Researcher: The target is the haem-binding uptake Tiki superfamily ChaN domain-containing protein.

Target sequence: MSTVGILGVIHDNELRKRYHLTLELIKELILEFKPDVICGEVLPDSWEKYKTDSTHRGYWGEPASEYWDLIFPLCEELKYEFVPIDWVELDVWMDFDPFKNYSEVQRSALNAESEQWFQKQLSTWNSSAIPFNSLEYDNITKQKYTWLEQINPESHVFRWECRHLIMIQRIKNAINKHPGKRVLCIVGADHNHAIYEGLAKNKDIQLVYPLK

Starting binder: MSKREKNRRILADILREILKHVIPDLDDKQIEDLDSLFKELLDEFDDEDDDDAGSFSSLIKRFAKEVAKIVGNEKFAKKLFKLYDKYKDDFDDN

Folding the sequences together gives this model.
Amino acid sequence: MSTVGILGVIHDNELRKRYHLTLELIKELILEFKPDVICGEVLPDSWEKYKTDSTHRGYWGEPASEYWDLIFPLCEELKYEFVPIDWVELDVWMDFDPFKNYSEVQRSALNAESEQWFQKQLSTWNSSAIPFNSLEYDNITKQKYTWLEQINPESHVFRWECRHLIMIQRIKNAINKHPGKRVLCIVGADHNHAIYEGLAKNKDIQLVYPLK
Amino acid sequence: MSKREKNRRILADILREILKHVIPDLDDKQIEDLDSLFKELLDEFDDEDDDDAGSFSSLIKRFAKEVAKIVGNEKFAKKLFKLYDKYKDDFDDN
């Protein structure tokens, strides 16, 4: 029987420090889980480029990332297999901006509302031992996705619904390729609920969420 | 709402329903092929002339055929065509 864990993170370094979901805590949680395989929120092309050139900073060009700063080095050191599960390229992502078809005034209001959702999510930081890995966080996040669907149903389909379906199937494929192994899914915390619900029906795995 | 915006919503509804029914059991290669197909479809949709009423229907029919090739299984292909048939009348009404 495979054991499958879910660990939601924040990609931004300053927010990780502020809300106590630090790289140090993330490292401790990974080491205590003892994964054989890490499924991560990284595009397959970005992973291939990293394997060729470890200074490559992914498709988004981000200056810092828990994957490049912690997870990839840890996989190399401890021989964990890394499986990239993310979907959607930058050029496609830009076409599915949820606020694309709104006026400048409307976009300003929508961005303010988006910030209010983000602040609600952040306010749950002390609701569990692992910040943003809680039912309260997940329920707020689902409400935010309902709001995004109302604002732009097309964007919601590609940015979230299709993305989550593909991520979940890639995780299931990784589990099937590693029978009896320990698989840890590390994703932005916004995806926790979708991955949990996508895996919860599988009675052939022991699902661990939140980590302990 | 413009004709293009309405057609984008119909396209999104079809893609969501197709993904929900066929993506289970796809291997990683089939997922990569489907990803590439979606990108091509979206690029072609954005390039189409709004005044060509028949081109959207032709685009969706070609897309459905290409998805059937990717899944490579008669059972999945039949499921895909049933889903496409369910939604094709909405295209002809636009």
């Amino acid at each position: 029987m495979s054991t499958v864990g879910i660990l939601g993170v924040i990609h931004d370094n300053e927010l990780r420090k502020r809300y106590h979901l630090t790289l140090e805590l993330i490292k401790e949680l990974i080491l205590e889980f003892k994964p054989d395989v890490i499924c991560g929120e990284v595009l397959p092309d970005s992973w291939e480029k990293y394997k060729t050139d470890s200074t490559h900073r992914g498709y988004w060009g981000e200056p810092a990332s828990e994957y490049w700063d912690l997870i990839f080095p840890l996989c190399e050191e401890l021989k964990y297999e890394f499986v990239p599960i993310d979907w959607v390229e930058l050029d496609v992502w830009m076409d599915f901006d949820p606020f694309k078809n709104y006026s400048e005034v409307q976009r300003s209001a929508l961005n303010a509302e988006s910030e209010q959702w983000f602040q609600k999510q952040l306010s749950t930081w002390n609701s569990s031992a692992i910040p943003f890995n809680s039912l309260e966080y997940d329920n707020i996040t689902k409400q935010k996705y309902t709001w995004l669907e109302q604002i732009n149903p097309e964007s919601h389909v590609f940015r979230w619904e299709c993305r989550h379906l593909i991520m979940i199937q890639r995780i299931k494929n990784a589990i099937n390729k590693h029978p009896g192994k320990r698989v840890l899914c590390i994703v932005g915390a916004d995806h926790n609920h979708a991955i949990y619900e996508g895996l919860a029906k599988n009675k052939d795995i022991q699902l661990v969420y939140p980590l302990k | 709402m413009s004709k293009r915006e309405k057609n984008r919503r119909i396209l999104a509804d079809i893609l969501r329903e197709i993904l929900k029914h066929v993506i289970p059991d796809l291997d990683d290669k089939q997922i990569e092929d489907l990803d590439s197909l979606f990108k091509e479809l979206l690029d072609e949709f954005d390039d189409e002339d709004d005044d060509d009423a028949g081109s959207f229907s032709s685009l969706i029919k070609r897309f459905a055929k290409e998805v059937a090739k990717i899944v490579g299984n008669e059972k999945f292909a039949k499921k895909l065509f049933k889903l496409y048939d369910k939604y094709k009348d909405d295209f002809d009404d636009n």

Modeller: Every structure and outcome here is computed, and none is measured.

Researcher: The binder's L15, in helix 1, rests against the target's F158. Does the L15→Q mutant hold on more tightly?

Modeller: Seemingly not; its predicted grip loosens sharply, and no reliable bound structure emerges. A polar amide probably makes a poor partner for that aromatic ring. The starting binder remains the current lead.

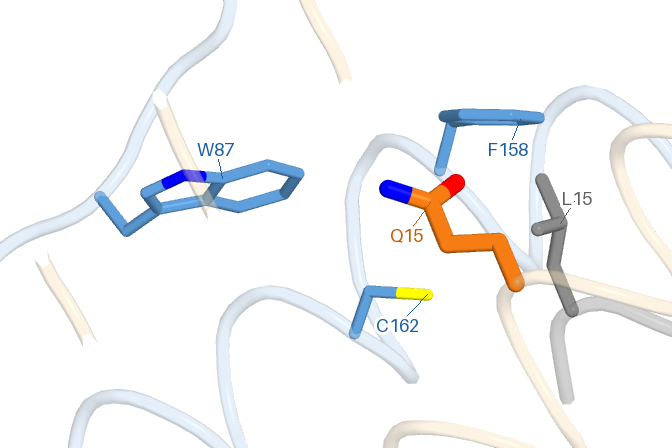
L15→Q near target W87, F158 and C162, with the old side chain gray, the new one orange and target residues blue. In every panel, a dashed line is a polar contact in that particular model; a bond that most other predictions lack is treated as absent in the text.

Researcher: The backbone of binder loop residue L26 hydrogen-bonds to target N173. Judge L26→M: does binding drop?

Modeller: No, it is predicted to climb, so M26 is kept. Its backbone bonds to both N173 and Q169, and binder D25 gains a backbone bond to Q169. Methionine may help indirectly, by letting the loop settle differently.

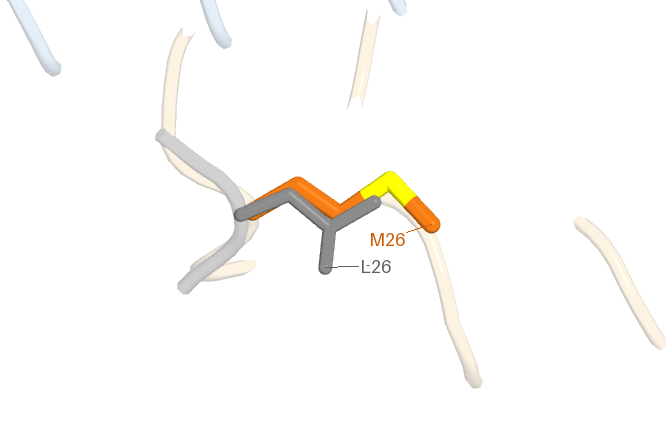
L26→M, with no target residue close enough to draw.

Researcher: In helix 2, binder D35 touches and hydrogen-bonds to target W87, close to the likewise negative E89. Is the binder improved by D35→I?

Modeller: It appears so in the predictions, and this becomes the current lead. I35 lies against W87 and I166, while several helix 1 contacts shift. Removing charge repulsion and adding hydrophobic contact probably outweigh the lost hydrogen bond.

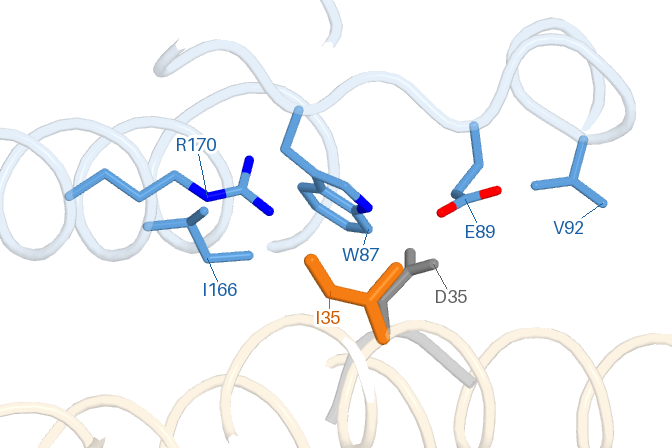
D35→I among target W87, E89, V92, I166 and R170.

Researcher: Binder F38, a turn further along, contacts target W87 and F158. With I35→F and F38→I together, is the hold tighter?

Modeller: Seemingly not; the modelled grip is much looser, and both are discarded. F35 keeps W87 but trades I166 for E89, while I38 only grazes W87 and loses F158. Large and small side chains seem not to be interchangeable here, though neither replacement can be blamed alone.

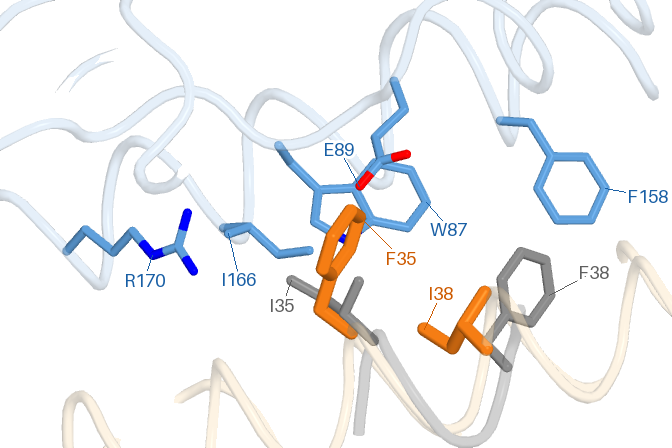
I35→F and F38→I near target W87, E89, F158, I166 and R170.

Researcher: Binder L42, also in helix 2, touches target V92. Does binding drop with L42→Y?

Modeller: Yes, predicted binding drops steeply, with no dependable placement on the target. Tyrosine may be too bulky or too polar for this spot, so L42 stays.

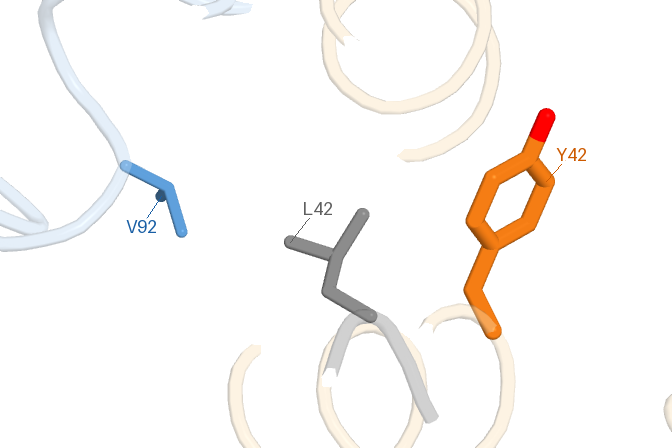
L42→Y overlaid on the earlier design's pose, beside target V92.

Researcher: Early in helix 2, binder D28 hydrogen-bonds to target N173 and forms a salt bridge with K177. Is D28→Y an improvement?

Modeller: It appears not; predicted binding worsens greatly, and the complex becomes uncertain. Tyrosine cannot make that salt bridge, and its ring may crowd the target's helix. D28 is retained.

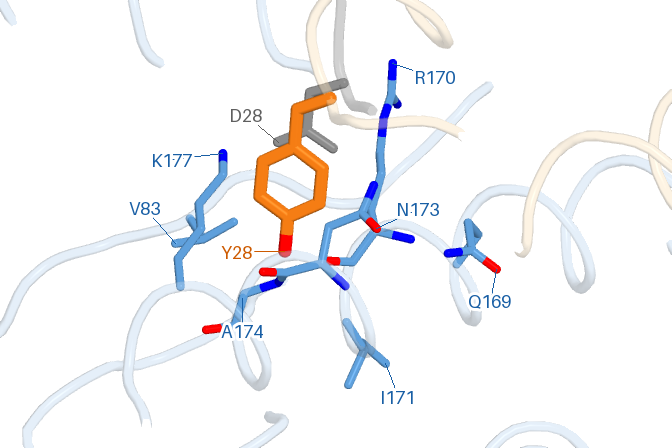
D28→Y overlaid on the earlier design's pose, near target Q169, R170, N173 and K177.

Researcher: Back in helix 1, binder L19 meets target C162, L165 and I166. Does the L19→F mutant hold more tightly?

Modeller: Seemingly yes, by prediction, making it the current lead. F19 keeps C162 and gives up the other two, but reaches W87, which plausibly suits an aromatic neighbour. Binder A12 also gains contact with target E154 and V157, and binder I23 with L165, although binder R4 loses a salt bridge to D95.

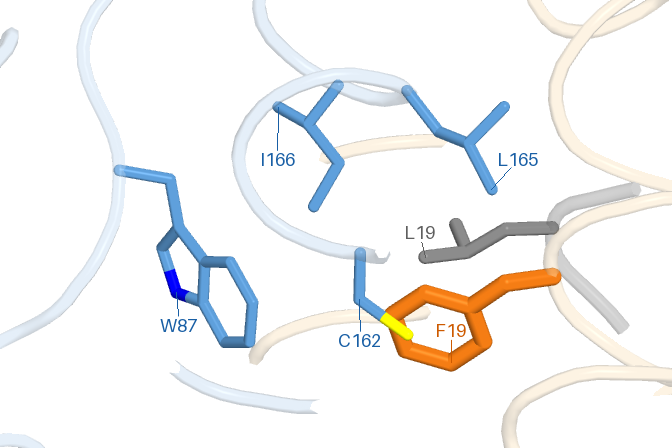
L19→F among target W87, C162, L165 and I166.

Researcher: Binder R16, in the same helix, lies on target V157 and E161, with salt bridges to E149 and E161. Judge R16→H: does binding drop?

Modeller: No, computed binding holds steady, and the current lead keeps R16. Histidine loses both salt bridges but still touches V157 and E161, suggesting that covering this surface matters more than the charge.

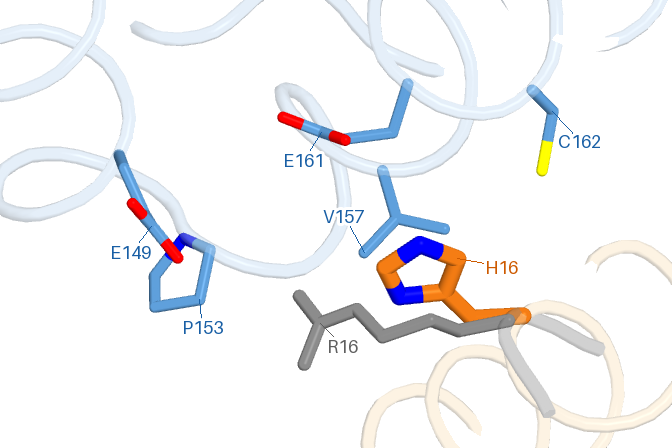
R16→H near target E149, V157 and E161.

Researcher: Binder A12, in helix 1, touches target E154, V157 and F158, while S57, in helix 3, has no lasting target contact. Do A12→V and S57→D together improve the binder?

Modeller: It appears so; predicted binding rises and both carry forward. V12 keeps those neighbours and adds F96, whereas D57 has no lasting contact either. Fuller hydrophobic packing is a plausible reason, but the two effects cannot be separated.

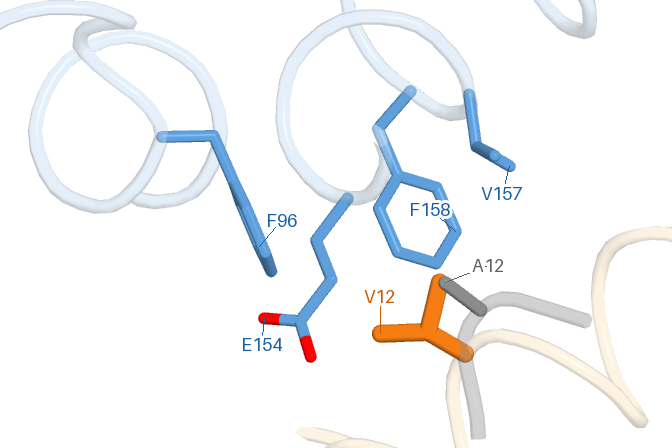
A12→V among target F96, E154, V157 and F158.

Researcher: Binder R9, in helix 1, only brushes target E154. Does R9→K tighten the hold?

Modeller: Seemingly not; the expected grip stays similar, so R9 remains. Lysine does form a salt bridge with E154, but competition from water may leave it worth little.

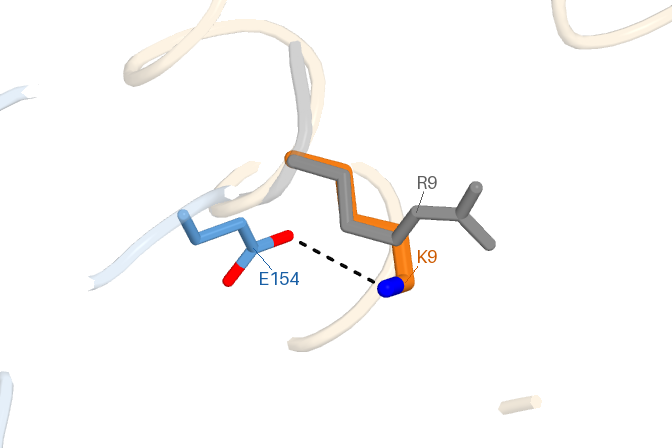
R9→K beside target E154.

Researcher: Binder F19 sits against target W87 and C162. Does binding drop on reversing it with F19→L?

Modeller: Yes, it drops heavily in the prediction, leaving no trustworthy complex, so F19 stays. Losing the ring against W87 may contribute. Earlier designs did dock with leucine here, however, and the contacts don't explain so large a fall.

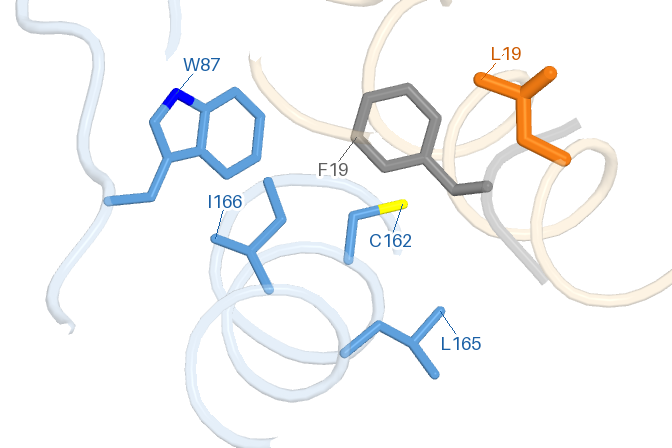
F19→L overlaid on the earlier design's pose, near target W87, C162, L165 and I166.

Researcher: Binder I70, in helix 3, makes no consistent target contact. Is the binder improved by I70→L?

Modeller: It appears not; predicted binding hardly changes, and I70 is kept. Leucine also stays off the target, so this conservative replacement probably leaves the interface alone.

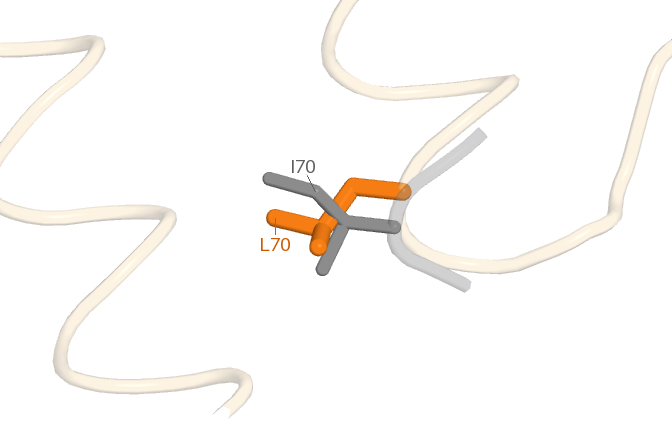
I70→L, with no target residue within drawing range.

Researcher: In the loop, binder D25 bonds to target Q169 through its backbone. Does the D25→V mutant grip more tightly?

Modeller: Seemingly not; its modelled grip is about the same, and the current lead stands. V25 has no persistent target contact, so that hydrogen bond looks dispensable.

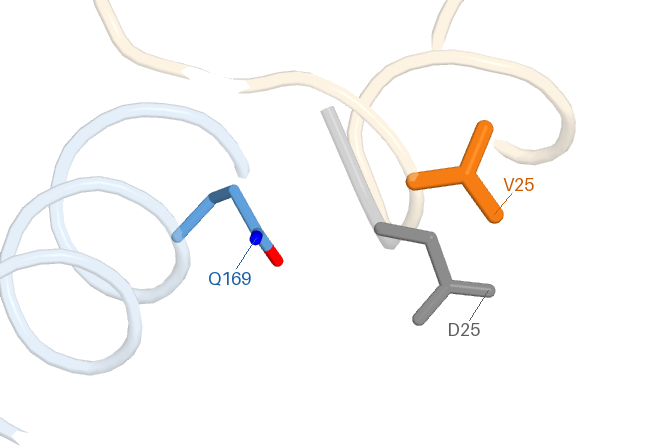
D25→V beside target Q169.

Researcher: Binder L15 contacts target F158, and loop residue P24 skims Q169. Judge L15→M with P24→E: does binding drop?

Modeller: Yes, it is predicted to drop, and neither is adopted. M15 still meets F158 and E24 gains a salt bridge to target K172, but binder F19 loses W87 and binder R8 loses F96. Either a more flexible side chain at 15 or a loop without proline could unsettle the packing.

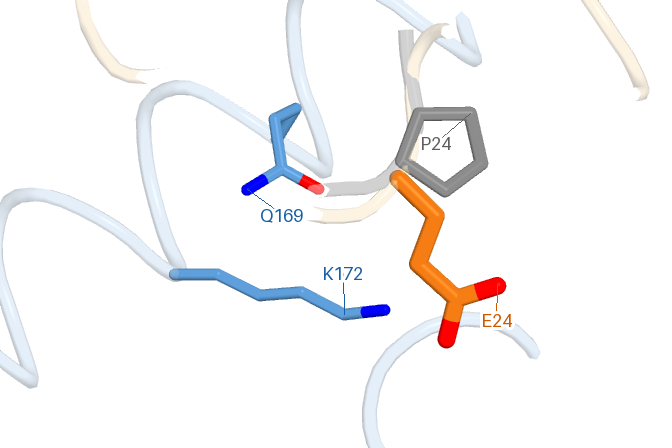
P24→E near target Q169 and K172.

Researcher: Binder I23, late in helix 1, nestles against target L165, I166 and Q169. Does I23→L improve things?

Modeller: It appears not; computed binding is far worse, with no convincing bound arrangement, so I23 stays. The two residues are equal in size, which suggests that isoleucine's branching shape matters.

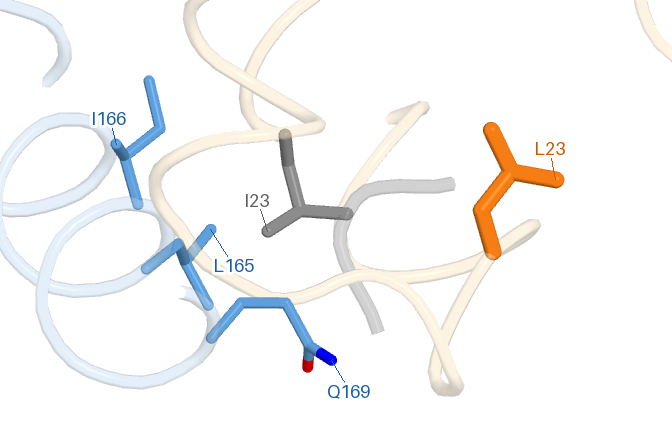
I23→L overlaid on the earlier design's pose, near target L165, I166 and Q169.

Researcher: Which design comes out best overall?

Modeller: The one carrying A12→V, L19→F, L26→M, D35→I and S57→D. It is predicted to bind far better than the start, with a confidently modelled interface.

Its sequence: MSKREKNRRILVDILREIFKHVIPDMDDKQIEDLISLFKELLDEFDDEDDDDAGSFDSLIKRFAKEVAKIVGNEKFAKKLFKLYDKYKDDFDDN

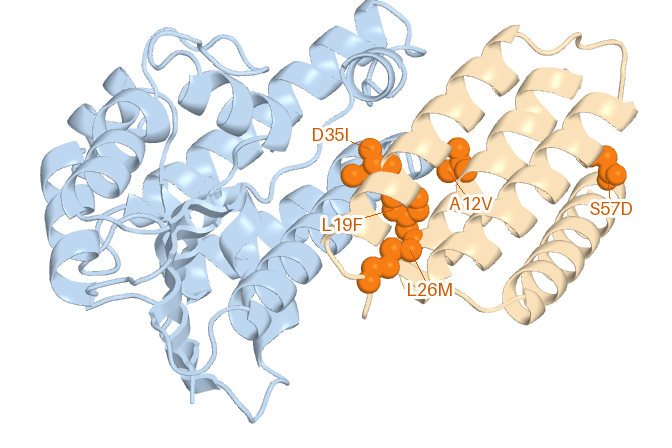
The final complex, with the target pale blue, the binder pale orange and side chains that differ from the start as orange spheres.

Researcher: What does this target want from a binder?

Modeller: The predictions favor closely fitted hydrophobic side chains on two helices. Helix 1 presents L15 to target F158, aromatic F19 to W87 and C162, and branched I23 to L165, I166 and Q169. V12 beside F96 also looks suitable, though it only appears together with D57. Helix 2 presents I35 to W87 and I166, and aromatic F38 to W87, V92 and F158.

They also favor M26 in the loop, its backbone bonded to Q169 and N173, and a small acidic residue at binder position 28, facing N173 and K177. Salt bridges from binder positions 9 and 16 appear to matter little.

They argue against a polar amide at 15, an acid at 35, tyrosine at 28 or 42, leucine at 19 or 23, and exchanging the residues at 35 and 38.